A tryptophan, bulky and aromatic, sits one residue from the end of the target, the tRNA(adenine(34)) deaminase of Bacteriovoracales. With nearby helices and loops, it forms the site for a nanobody binder. Nothing here is measured in a laboratory: structures and outcomes alike are computed.

Target sequence: MSNQRTHLNYLAQCLDLAKAAVESGNHPFGALLVKDDRVVATSKNEVVVLHDVTAHAELRLIQKAQVELTAEELKDCTLYTSTEPCAMCSGAIYWAGISKVVYGCSTSQLFNIVKSGLFIKAEEVFFKGTRKIEVLDYSHEKKFIKIHENFWR

Starting nanobody: QVQLQESGGGLVQAGGSLRLSCAASGRTFSILHIGWFRQAPGKEREFVATVDTMMGFIVYADFVKGRFTLSRDNAKNMVYLQMNSLKPEDTAVYYCGASKQTRGVQNEERYAYWGQGTQVTVSS

Structure prediction before any mutation:
Amino acid sequence: MSNQRTHLNYLAQCLDLAKAAVESGNHPFGALLVKDDRVVATSKNEVVVLHDVTAHAELRLIQKAQVELTAEELKDCTLYTSTEPCAMCSGAIYWAGISKVVYGCSTSQLFNIVKSGLFIKAEEVFFKGTRKIEVLDYSHEKKFIKIHENFWR
Amino acid sequence: QVQLQESGGGLVQAGGSLRLSCAASGRTFSILHIGWFRQAPGKEREFVATVDTMMGFIVYADFVKGRFTLSRDNAKNMVYLQMNSLKPEDTAVYYCGASKQTRGVQNEERYAYWGQGTQVTVSS
Repeated sequence: MSNQRTHLNYLAQCLDLAKAAVESGNHPFGALLVKDDRVVATSKNEVVVLHDVTAHAELRLIQKAQVELTAEELKDCTLYTSTEPCAMCSGAIYWAGISKVVYGCSTSQLFNIVKSGLFIKAEEVFFKGTRKIEVLDYSHEKKFIKIHENFWR
Repeated sequence: QVQLQESGGGLVQAGGSLRLSCAASGRTFSILHIGWFRQAPGKEREFVATVDTMMGFIVYADFVKGRFTLSRDNAKNMVYLQMNSLKPEDTAVYYCGASKQTRGVQNEERYAYWGQGTQVTVSS
């Protein structure tokens, strides 16, 4: 089993990326990719700066990572993200071959603060696939929802 | 520039419903939030609800408590506020506002564009 302190460290870096997204005028979402206990790619929400509704942190992360990593290397990666991936991003994670996802704030927690018509948990998307993706839920840690509590005010 | 036009206000009995509409026109590509505020006589303008145009998230003021529903029709460039279970306390002029910012969305100072307002009057 992976070290919980290590997962929380990477998730804290995702929060820093989410804050950087906000500083750039985007939304508070950040993600990073880890292989062999090393950060190999980072990303943040860019929907405003790119004028692209699909420029979510996780989708952008995968797009960037594919430039430098092979499919075999991606298979060995863990994706860390500040907030549970939406349906679109979960599909991208699946097609990228990524085998492990760790998130801080859950979709359920976010939807207690905001409302959206596209509510589906990442595991519901992955369950429909033909391979296993391990999902670790750190939503009991209060610091990951706090960025959303502050942002939507 | 962005122009906003509200419609749908009127007089309704307590417990009734109204649907407000906001038509946005002009250079709307830079608008990141479209929302509703209201102002009762002698009171400050207060936040009601807003929608994020890029992520689709909707934020409601606490007093709404499920009575109001915000929706968008992108094809018509319209935002709607369905108001149900209306109370005399809901009596106000309702304003549609548009913001070019993603944060501070409940703060009226973040909204650069405003309509002329539509009167909602809820009788006892």

Numbering runs sequentially along each chain, without an antibody scheme. That tryptophan is target W152, and the binder's CDR2 and CDR3 loops both reach it. All substitutions are in the binder, and each trial builds on, and is compared with, the best design so far.

Problem: What do L32→S in CDR1 and V59→A in CDR2 do together?

Solution: Trial 1 is predicted to bind far worse, with no reliable placement on the target. Binder L32 rests against target V48, and binder V59 against target W152. Both replacements are smaller, probably sacrificing nonpolar contact.

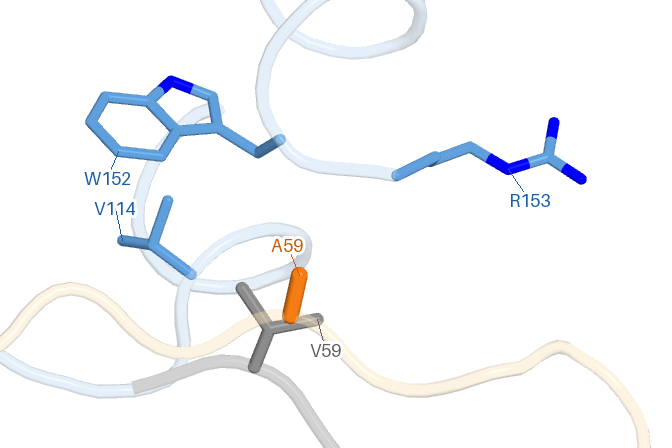
V59→A near target V114, W152 and R153, with the old side chain gray, the new one orange and target residues blue. These views use one predicted model apiece and draw its polar contacts as dashes; the text counts only contacts that most of the models share.

Problem: How does L32→F fare alongside R103→F in CDR3?

Solution: Trial 2 ranks far worse, and its position is uncertain. Rigid rings replace the leucine at target V48 and the flexible arginine at target V22 and F151. Either might fit poorly.

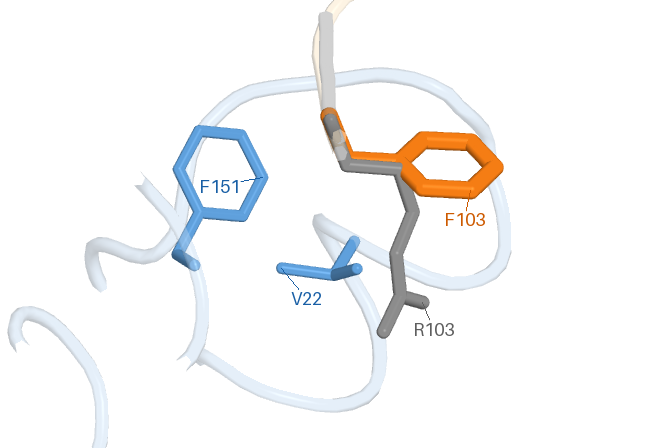
R103→F, laid onto the earlier pose, near target V22 and F151.

Problem: What follows from F57→Y in CDR2 with G104→T in CDR3?

Solution: Predicted affinity is much lower in trial 3, with no dependable pose. Binder F57 nestles among target F29, L110, V114, S116 and W152, mostly nonpolar surroundings that may disfavor a hydroxyl. Binder G104 only grazes target F151 and R153, but threonine could restrict its backbone.

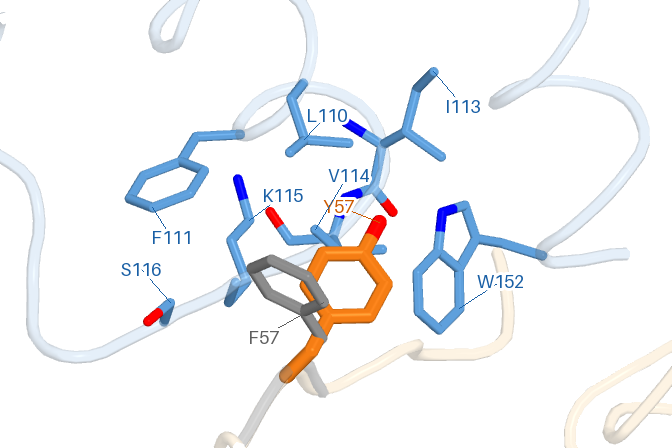
F57→Y, laid onto the earlier pose, among target L110, V114, S116 and W152.

Problem: How does F57→M with R103→Y compare?

Solution: Trial 4 scores far below the best design so far and has no settled position. Methionine keeps position 57 nonpolar but removes its flat ring, while tyrosine puts a ring beside target V22 and F151. Their effects cannot be separated.

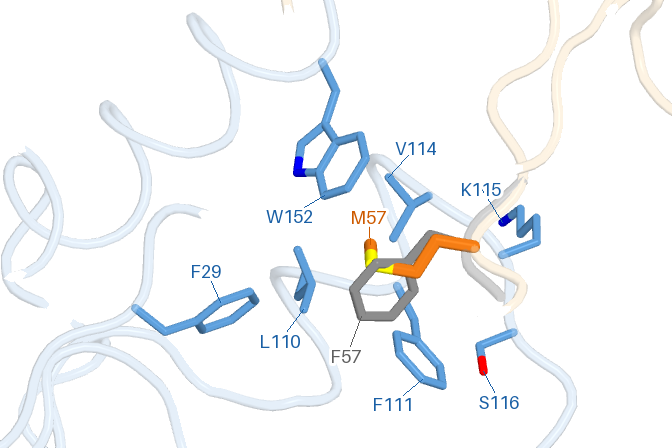
F57→M, laid onto the earlier pose, among target F29, L110, V114 and W152.

Problem: What does I58→V in CDR2 do alone?

Solution: Trial 5 is predicted to diminish binding sharply. The smaller valine keeps the backbone hydrogen bond with target K115 and adds contact with target S116. Farther away, binder T102 loses contact with target H27, and binder V105 loses its backbone hydrogen bond with target R153. A subtle shift of the whole binder may be responsible.

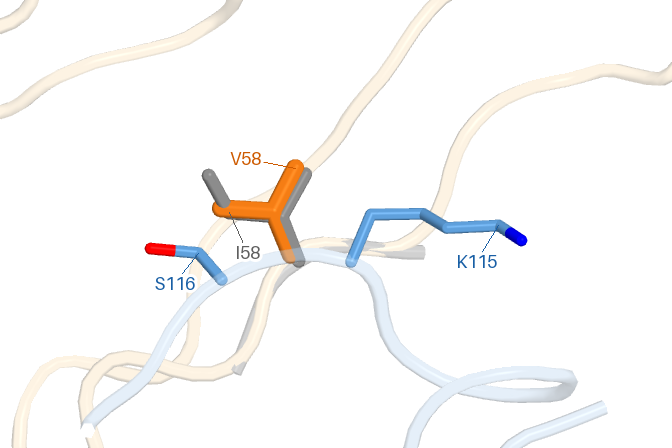
I58→V beside target K115 and S116.

Problem: What is the effect of L32→R?

Solution: Trial 6 ranks far worse, without a trustworthy pose. A long, charged side chain replaces the leucine against target V48, and probably suits that nonpolar neighbor poorly.

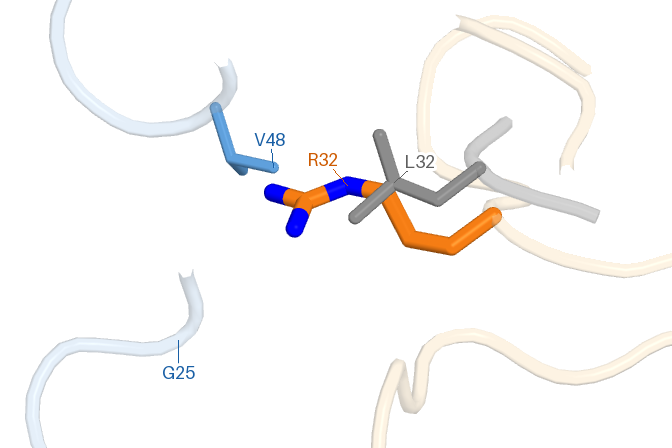
L32→R near target G25 and V48.

Problem: What happens with M54→Y and G56→Y, both in CDR2?

Solution: The pair in trial 7 is predicted to bind much worse, and the binder's location is unclear. Binder M54 lies against target V47, H51 and V53, while binder G56 just brushes target K115 and S116. Two added rings may crowd the loop.

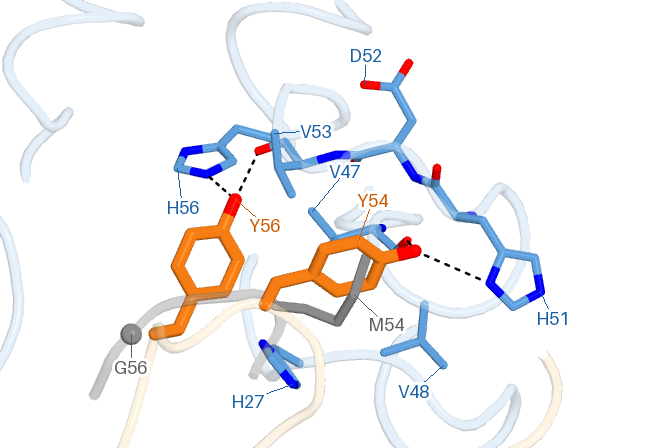
M54→Y and G56→Y near target V47, H51 and V53.

Problem: How does the binder respond to F29→Y in CDR1 with F57→K?

Solution: Trial 8 scores far below the best design so far, with no clear docking position. Binder F29 hardly meets target H51, so the likelier cause is lysine bringing charge into the nonpolar surroundings of position 57.

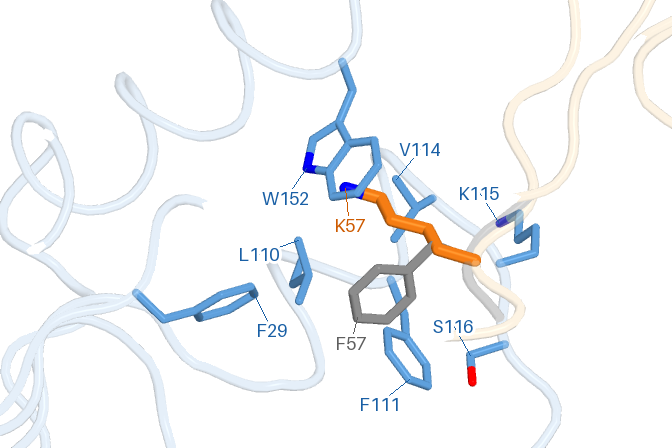
F57→K, laid onto the earlier pose, among target F29, L110, V114 and W152.

Problem: What comes of D52→E and T53→G in CDR2?

Solution: Predicted affinity is far lower in trial 9, and no pose is convincing. Binder D52 touches and hydrogen-bonds to target H27, and the longer glutamate may misplace the acid group. Binder T53 has no lasting target contact, though glycine could loosen the loop.

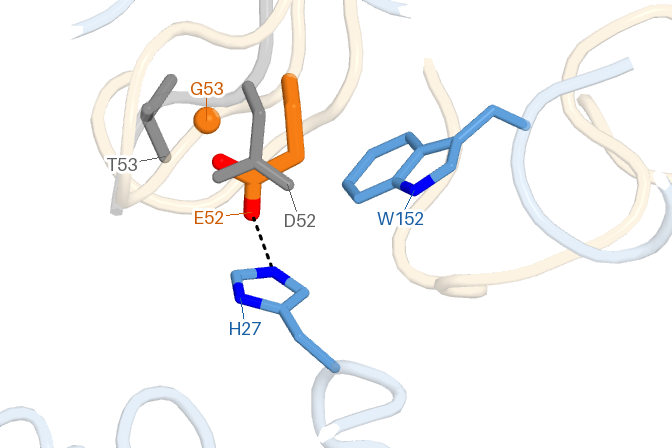
D52→E and T53→G near target H27 and W152.

Problem: Where do M55→N and I58→M leave CDR2?

Solution: Trial 10 ranks far worse and cannot be placed reliably. Binder M55 lies against target H27, F29, V47 and H56, which short, polar asparagine may cover poorly. Methionine at 58 removes side-chain branching beside the backbone bond to target K115.

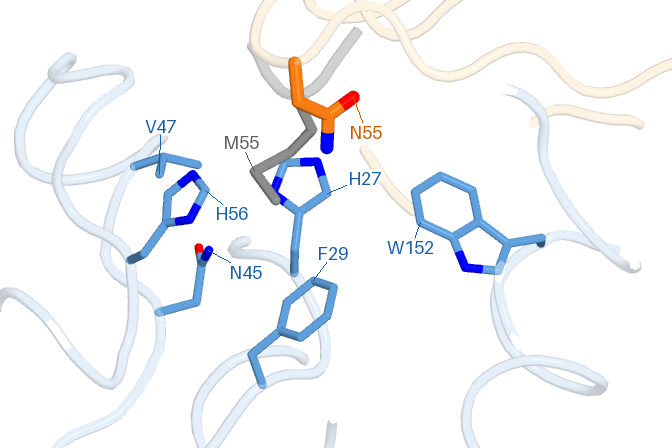
M55→N, laid onto the earlier pose, near target H27, F29, V47 and H56.

Problem: What about D52→H with F57→Y?

Solution: Trial 11 is predicted to diminish binding greatly, leaving the pose in doubt. Histidine removes the acidic partner of target H27, and tyrosine again adds a hydroxyl at 57. Either could be responsible, and the starting nanobody remains the best design so far.

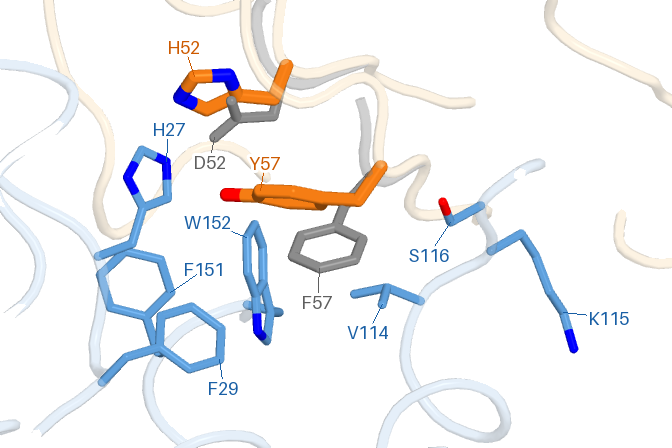
F57→Y and D52→H, laid onto the earlier pose, near target H27, F29, V114 and W152.

Problem: What do M55→L in CDR2 and N107→E in CDR3 do together?

Solution: Trial 12 is predicted to bind better, and both substitutions are carried forward. Leucine keeps contact with target H27 and trades target F29, V47 and H56 for W152, while binder F57 loses touch with target F29. Position 107 has no lasting target contact before or after. Leucine meeting the tryptophan may help, but neither substitution is tested alone.

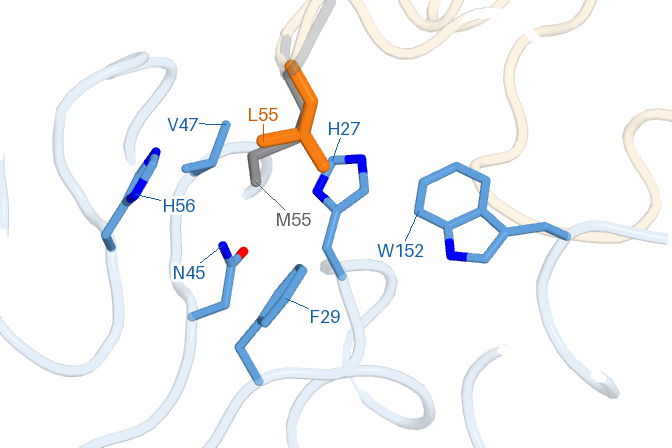
M55→L near target H27, F29, V47, H56 and W152.

Problem: How do T102→V and V105→P in CDR3 fare?

Solution: Trial 13 ranks far worse, lacks a credible pose and is set aside. Binder T102 touches target H27 and F151 and hydrogen-bonds to the backbone of target N26. Binder V105 touches target W152 and has a backbone bond with target R153. Valine lacks a hydroxyl and proline a backbone NH, so the pair may remove too much hydrogen bonding here.

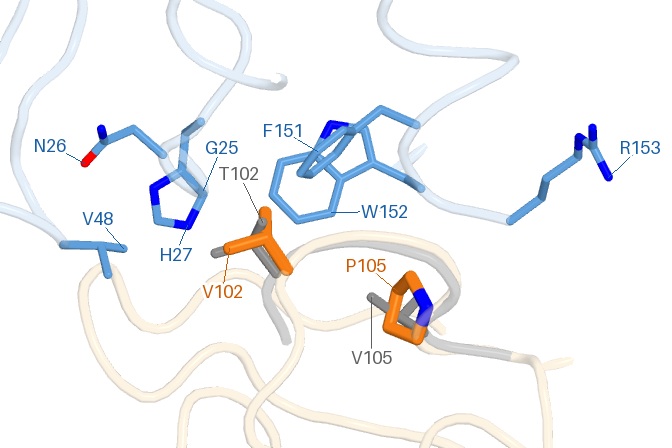
T102→V and V105→P, laid onto the earlier pose, near target N26, H27, F151, W152 and R153.

Problem: What does L32→I do alone?

Solution: Trial 14 is predicted to boost binding and becomes the best design so far. Isoleucine rests against target V48 just as leucine does, so the contacts do not explain the gain. Its different branching may fit more snugly.

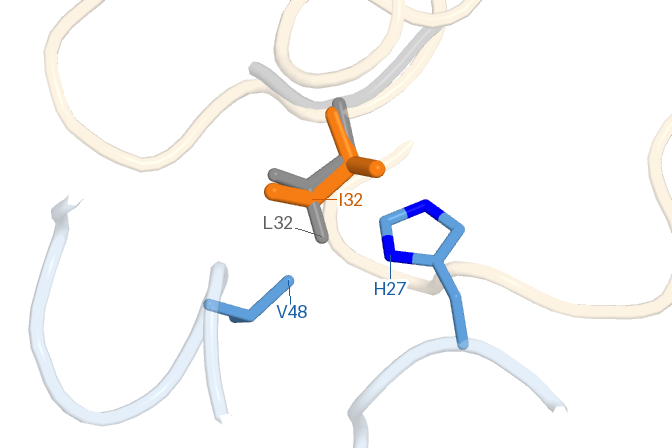
L32→I near target H27 and V48.

Problem: What follows from T102→V with R103→K?

Solution: Trial 15 ranks about the same and is not kept. Valine loses the hydrogen bond to target N26 but still touches target N26, H27 and F151, and adds G25. Lysine keeps target F151 and gives up V22. The hydrogen bond thus seems dispensable in this combination.

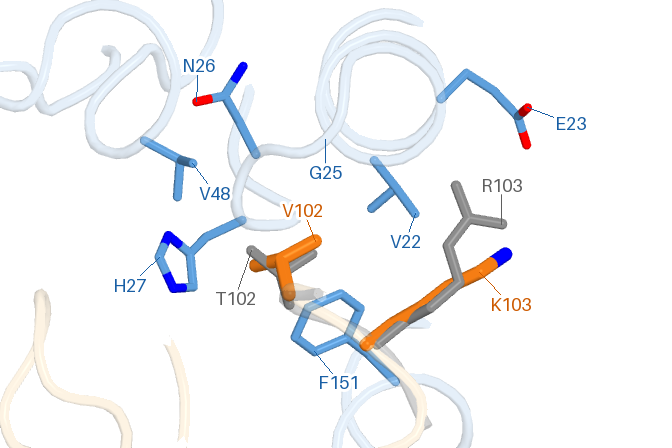
T102→V and R103→K near target V22, G25, N26, H27 and F151.

Problem: And R103→K with V105→P?

Solution: Trial 16 scores above the best design so far, and both substitutions are kept. Lysine again retains only target F151, proline touches target W152 as valine does, and binder G104 gains a backbone hydrogen bond with target F151. Proline may stiffen the loop helpfully. Unlike in trial 13, T102 stays and V105 already lacks its bond to target R153, which may explain the contrast.

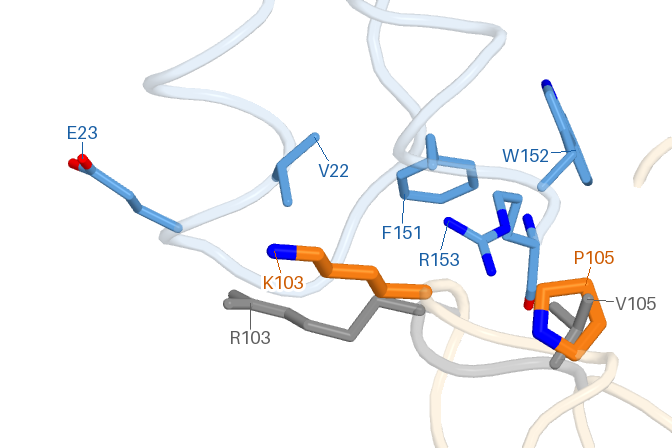
R103→K and V105→P near target V22, F151, W152 and R153.

Problem: What is the effect of G56→P?

Solution: Predicted affinity is about unchanged in trial 17, and glycine stays. Glycine skims target K115, and proline skims target K115 and S116, apparently too lightly to matter.

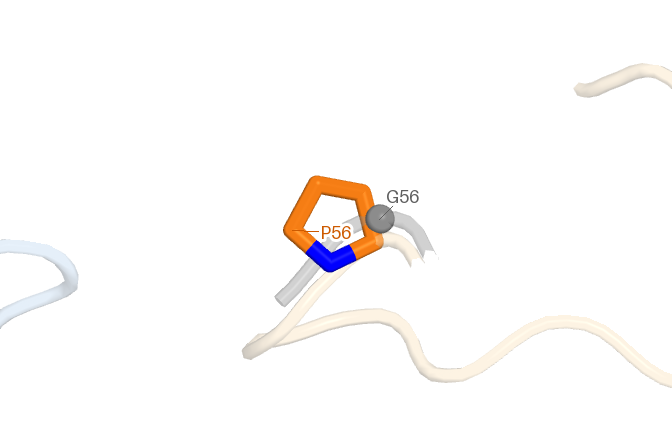
G56→P, with no target residue close enough to be drawn.

The overall best comes from trial 16 and carries L32→I, M55→L, R103→K, V105→P and N107→E. It ranks far better than the start, and its interface is predicted with confidence.

Final nanobody: QVQLQESGGGLVQAGGSLRLSCAASGRTFSIIHIGWFRQAPGKEREFVATVDTMLGFIVYADFVKGRFTLSRDNAKNMVYLQMNSLKPEDTAVYYCGASKQTKGPQEEERYAYWGQGTQVTVSS

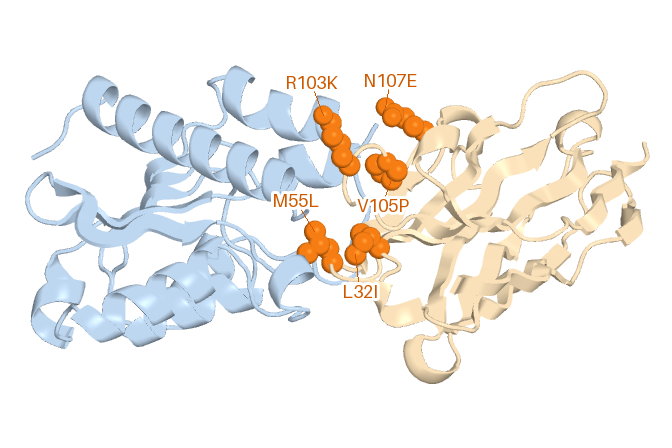
The final complex, with the target pale blue, the binder pale orange and side chains that differ from the start as orange spheres.

The predictions favor nonpolar binder side chains around target W152: leucine at 55, phenylalanine at 57, valine at 59 and proline at 105. Binder F57 also reaches target L110 and V114. Target V48 is best served by isoleucine at 32, and target V47 and H51 meet methionine at 54.

The favored polar contacts join binder D52 to target H27, binder T102 to target N26, and the backbone of binder I58 to target K115, which binder Y60 also touches. Binder K103 lies against target F151, while binder G104 and Q106 hydrogen-bond to the backbone at the target's end.

The predictions argue most directly against arginine at 32 and valine at 58. They also discourage replacing D52 or F57, placing rings at 54, 56 or 103, and putting asparagine at 55, although those substitutions appear only in pairs.